# Designing a minibinder against a HEPN domain protein

Our target is a HEPN domain-containing protein from the Bacteroidota/Chlorobiota group: MNEQTRMDYIKYRFEKAYESLNDAKLLAQNKRWNSCVNRLYYAAFYSVIALLLTDNYDGLTHDGTRSQFNLKYIKDGKIDKEFGKLYSKLFDWRQKGDYGDLFDFTEEQVSPLINPTEKLLIEIQKRIIISTEE

We start from this 91-residue minibinder: QELSDEDLTEEEREAREEKERIMEIAREEAQPLRDEMYELIRNGELTVENLAEFEEQLKALYERLGFDNPDEFMDFLAEEMMEIYRFIISQ

The binder's third helix lies across target Tyr42, Phe45 and Leu53. Its second helix meets target Tyr9, Tyr12 and Arg13, and its first reaches target Asp98, Tyr99 and Leu102.

Every structure and binding effect here is computed, and none is measured. Each trial changes the best binder so far, which we call the parent.

## Trial 1: E12M + M81V + Y85H

Binder Glu12 rests against target Leu102, Met81 against target Arg13, and Tyr85 against target Tyr9, Leu53 and Leu60.

Predicted affinity rises, and this becomes the parent. Met12 adds target Tyr99, Val81 adds target Tyr46, and His85 loses target Tyr9. The new nonpolar contacts may help, though we cannot credit any single change.

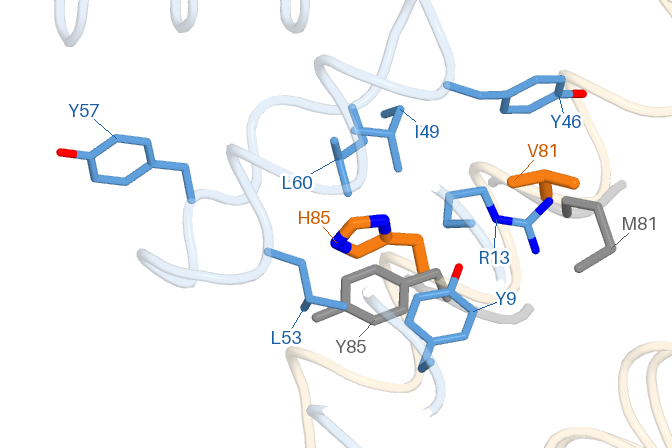
Y85H and M81V near target Tyr9, Arg13, Tyr46 and Leu53, with old side chains gray, new ones orange and target residues blue. Each close-up shows one of several predicted models, with close polar atoms joined by dashes; some don't hold up in repeat predictions, and the text doesn't count them.

## Trial 2: A15L + V48M + E55K

Binder Ala15 grazes target Tyr99 and Leu102, and Val48 contacts target Asp8 and Tyr12. Glu55 hydrogen-bonds to target Tyr12 and pairs with target Arg13.

Predicted binding is sharply reduced, so the parent stays. The binder docks differently, with Leu15 on target Leu60 and the old contacts at 48 and 55 gone. Repulsion between Lys55 and target Arg13 could contribute.

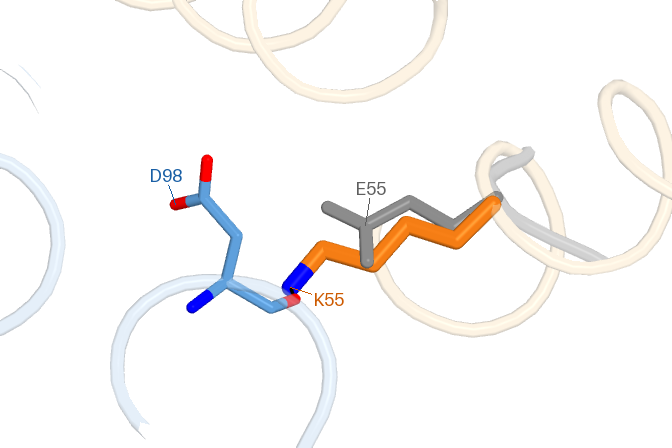
E55K and target Asp98, with the old binder overlaid on the new pose.

## Trial 3: E2R + E11I + A78M

Binder Glu2 has no lasting partner, Glu11 touches target Leu102, and Ala78 sits against target Tyr42.

The variant underperforms badly in silico and is dropped. Positions 2 and 11 behave as before, while Met78 adds target Phe45 and His62. Perhaps methionine crowds a spot where alanine lets the helix sit close.

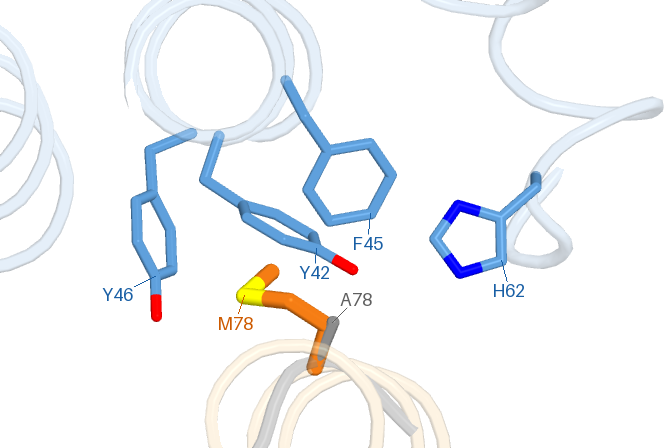
A78M among target Tyr42, Phe45, Tyr46 and His62.

## Trial 4: E55F + D75A + L77Y

Binder Glu55 holds target Tyr12 and Arg13, Asp75 bonds with target Tyr42 and Arg94, and Leu77 brushes target Tyr46.

Predicted binding is about unchanged, and we keep the parent. Both acids' polar bonds disappear, but Phe55 lies against target Tyr9 and Tyr12, and Tyr77 hydrogen-bonds to target Arg13. Gains and losses may cancel.

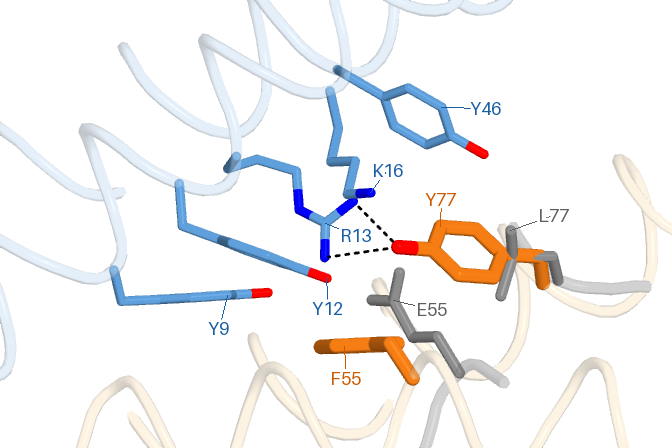
E55F and L77Y beside target Tyr9, Tyr12, Arg13 and Tyr46.

## Trial 5: L3V + E11T + P70E

Binder Leu3 is off the interface, Glu11 contacts target Leu102, and Pro70 skims target Arg39.

The set is computed to be roughly neutral and is not kept. Thr11 retains the leucine contact, and Glu70 forms a salt bridge with target Arg39. That arginine already pairs with binder Asp71, so another acid may add little.

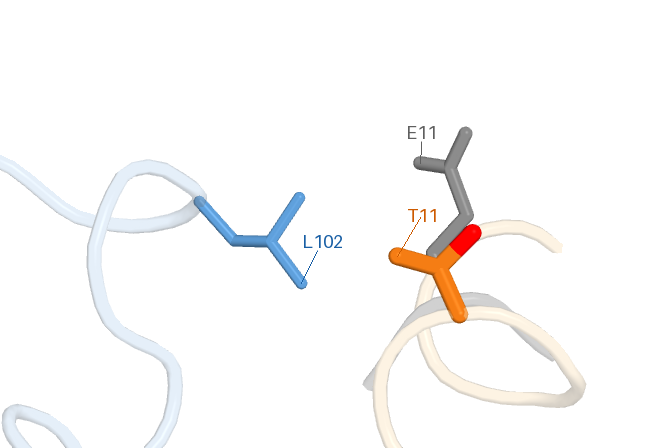
E11T next to target Leu102.

## Trial 6: E2I + M12L + D71E

Binder Glu2 is unengaged, Met12 covers target Tyr99 and Leu102, and Asp71 meets target Ser35, Asn38 and Arg39.

Predicted affinity holds about level, so the parent stands. Leu12 and Glu71 keep the same partners, probably because each preserves the old side chain's chemistry.

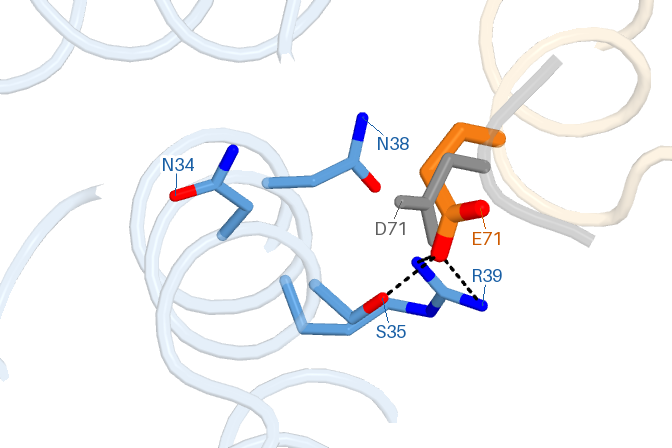
D71E with target Ser35, Asn38 and Arg39.

## Trial 7: Q31R + E55D + L77M

Binder Gln31 makes no stable contact, Glu55 bonds with target Tyr12 and Arg13, and Leu77 just reaches target Tyr46.

This variant outperforms the parent in silico and replaces it. All three positions keep their contact patterns. Elsewhere, binder Ile41 gains target Met1 and binder Ala78 gains target Phae45, while some other contacts fade. The shorter acid might reseat the helices, but the contacts give no clear explanation.

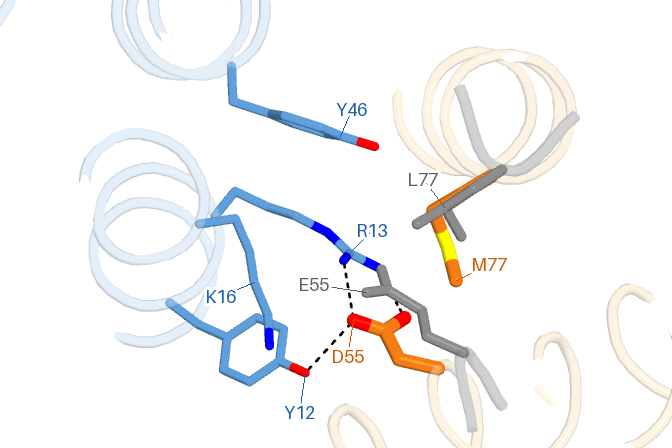
E55D and L77M near target Tyr12, Arg13 and Tyr46.

## Trial 8: E2L + A52V + P70V

Binder Glu2 is free, Ala52 touches target Tyr12, and Pro70 grazes target Arg39.

Predicted binding is essentially unchanged, and the parent remains. The valines inherit the old contacts, and Leu2 hydrogen-bonds through its backbone to target Gln95. A bond from a terminal loop may be worth little.

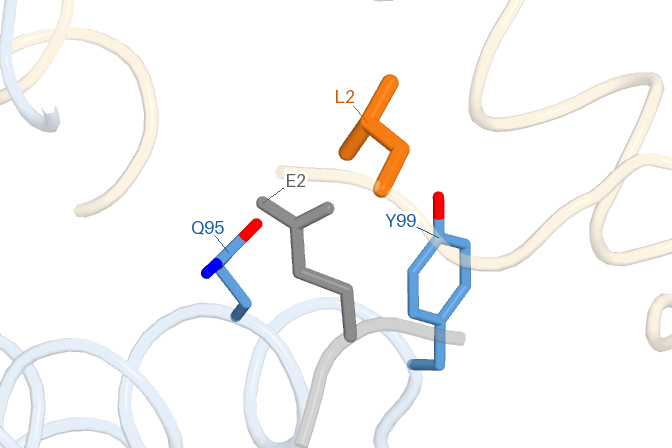
E2L near target Gln95 and Tyr99, with the old binder overlaid on the new pose.

## Trial 9: V48K + P70S + I89V

Binder Val48 lightly meets target Asp8 and Tyr12, and Pro70 skims target Arg39. Ile89 nestles against target Leu53, Asn56, Tyr57 and Asp58.

The computed result is a near tie, so nothing carries forward. Lys48 leans on target Tyr12 and Ser70 hydrogen-bonds to target Arg39, but the smaller Val89 loses target Leu53, possibly an even trade.

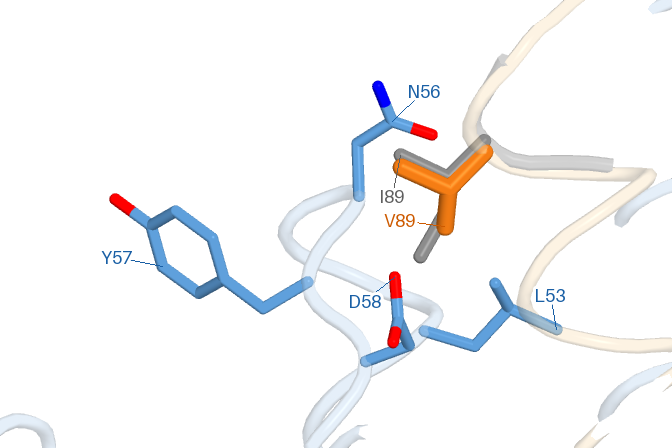
I89V beside target Leu53, Asn56, Tyr57 and Asp58.

## Trial 10: P70S + F87E + I89V

Binder Pro70 and Ile89 start with those same contacts, and Phe87 has no regular partner.

Predicted affinity hardly moves, and we keep the parent. Ser70 and Val89 repeat their behavior. Glu87 stays off the target, which may be why its charge is tolerated.

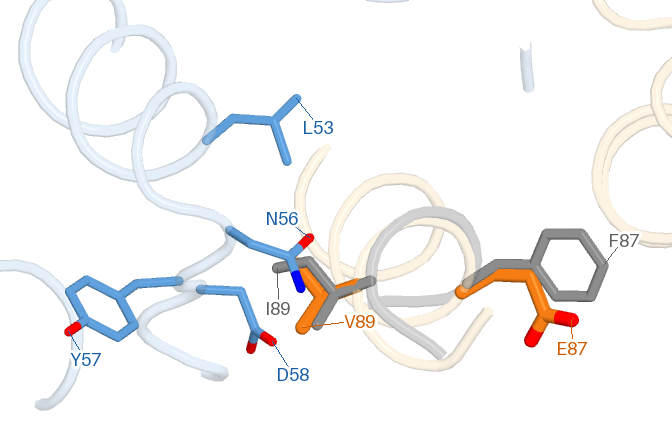
I89V and F87E with target Leu53, Asn56, Tyr57 and Asp58.

## Trial 11: D55A + M77F + R86K

Binder Asp55 bonds with target Tyr12 and Arg13, Met77 brushes target Tyr46, and Arg86 lies along target Leu60.

The combination is computed to be strongly unfavorable and is discarded. The binder cannot be placed reliably, so we have no contacts to interpret. One guess is that alanine removes the acid's bonds without the aromatic surface Phe55 offered.

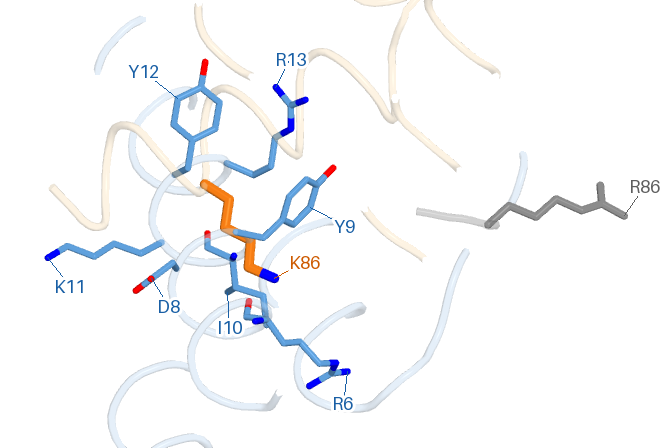
R86K with the variant overlaid on the parent's pose, showing target Tyr9, Tyr12 and Arg13.

## Trial 12: M12Y + E79Y + I88F

Binder Met12 covers target Tyr99 and Leu102, Glu79 grazes target His62, and Ile88 contacts target Met1, Tyr9 and Leu53.

Predicted affinity falls steeply, leaving the parent in place. Neither new tyrosine holds a contact, and Phe88 trades target Leu53 for Thr5. These rings may fit poorly where the aliphatic chains did.

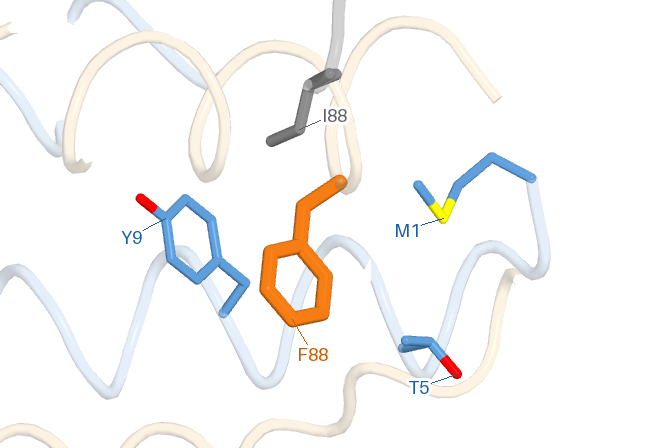
I88F near target Met1, Thr5 and Tyr9, with the old binder overlaid on the new pose.

## Trial 13: R16F + M74Y + M82Y

Binder Arg16 touches target Tyr99, Met74 spans target Arg39 and Tyr42, and Met82 meets target Phe45, Thr61 and His62.

The variant greatly underperforms in silico and is set aside. Phe16 nearly loses its contact. Yet Tyr74 hydrogen-bonds to target Asp23, and Tyr82 to target Thr65 and nearby backbone. Those gains do not explain the result; rigid rings may strain a fit that flexible methionines allow.

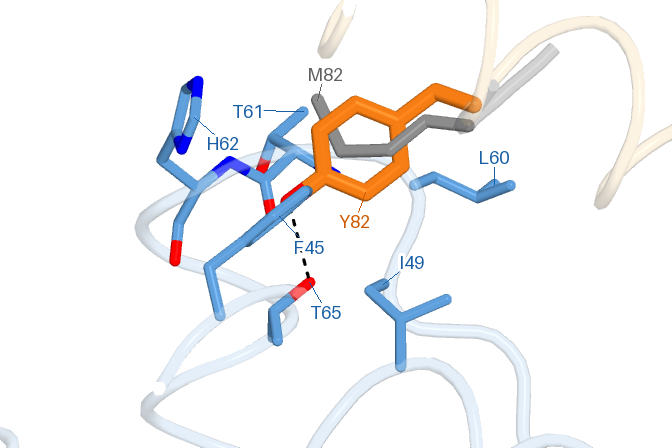
M82Y among target Phe45, Thr61, His62 and Thr65.

## Trial 14: M12E + M74E + H85Y

Binder Met12 lies on target Tyr99 and Leu102, and Met74 on target Arg39 and Tyr42. In this parent, His85 hydrogen-bonds to target Tyr9 and touches target Ile49 and Leu53.

Predicted binding is reduced, so the parent stays. Glu12 disengages, Glu74 bonds with target Arg39 and Tyr46, and Tyr85 hydrogen-bonds to target Arg6 and the Leu53 backbone instead of Tyr9. The new polar bonds may not repay the lost methionine packing.

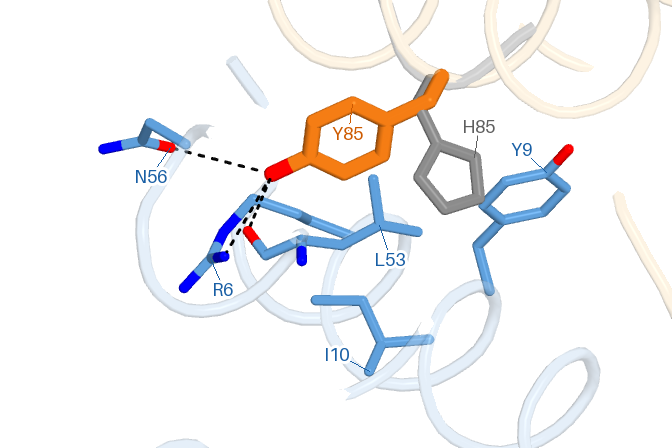
H85Y near target Arg6, Tyr9 and Leu53, with the old binder overlaid on the new pose.

## Trial 15: L46I + V81E + H85L

Binder Leu46 contacts target Thr5, Val81 meets target Arg13 and Tyr46, and His85 hydrogen-bonds to target Tyr9.

This set is computed to be unfavorable and is dropped. Ile46 keeps its partner, Glu81 bonds with target Arg13 and Tyr46, and Leu85 cannot make histidine's hydrogen bond. That loss, or the cost of stripping water from glutamate, may be responsible.

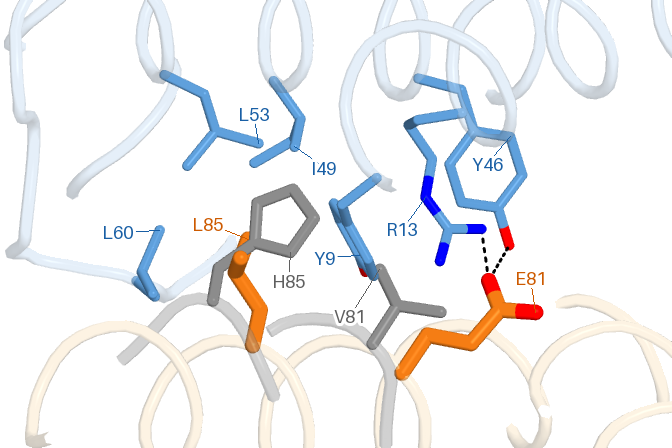
H85L and V81E with target Tyr9, Arg13, Tyr46 and Leu53.

## Trial 16: Q1E + D7P + D71E

Binder Gln1 and Asp7 lie off the interface, while Asp71 bonds with target Ser35 and Arg39.

Predicted binding is about unchanged, and the parent is retained. The loop positions stay unengaged and Glu71 preserves both bonds, again suggesting that either acid serves.

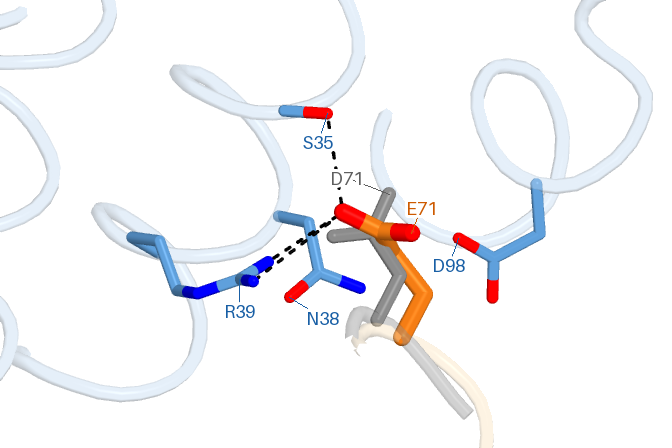
D71E with target Ser35, Asn38, Arg39 and Asp98.

## What this target wants

The best design in silico carries E12M + M81V + Y85H from trial 1 and Q31R + E55D + L77M from trial 7: QELSDEDLTEEMREAREEKERIMEIAREEARPLRDEMYELIRNGELTVENLAEFDEQLKALYERLGFDNPDEFMDFMAEEVMEIHRFIISQ

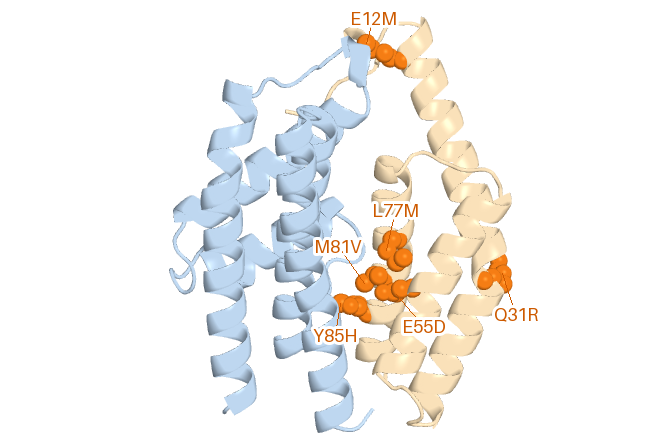
The final complex, with the target pale blue, the binder pale orange and side chains that differ from the start as orange spheres.

The predictions favor a third helix with compact or flexible nonpolar side chains: binder Met74, Ala78, Val81 and Met82 over target Tyr42, Phe45 and Tyr46. Beyond them, binder His85, Ile88 and Ile89 cover the patch around target Tyr9 and Leu53.

Around this core, they favor binder acids at 55, 71 and 75 facing target Arg13, Arg39 and Arg94, although losing those at 55 and 75 is tolerated alongside new aromatic contacts. Methionine or leucine at binder position 12 suits target Tyr99 and Leu102.

Because changes come in groups, the warnings are tentative. The predictions disfavor sets that add bulk at binder positions 74, 78, 82 or 88, put acids at 74 or 81, or place lysine or alanine at 55. A close fit appears to matter more here than extra hydrogen bonds.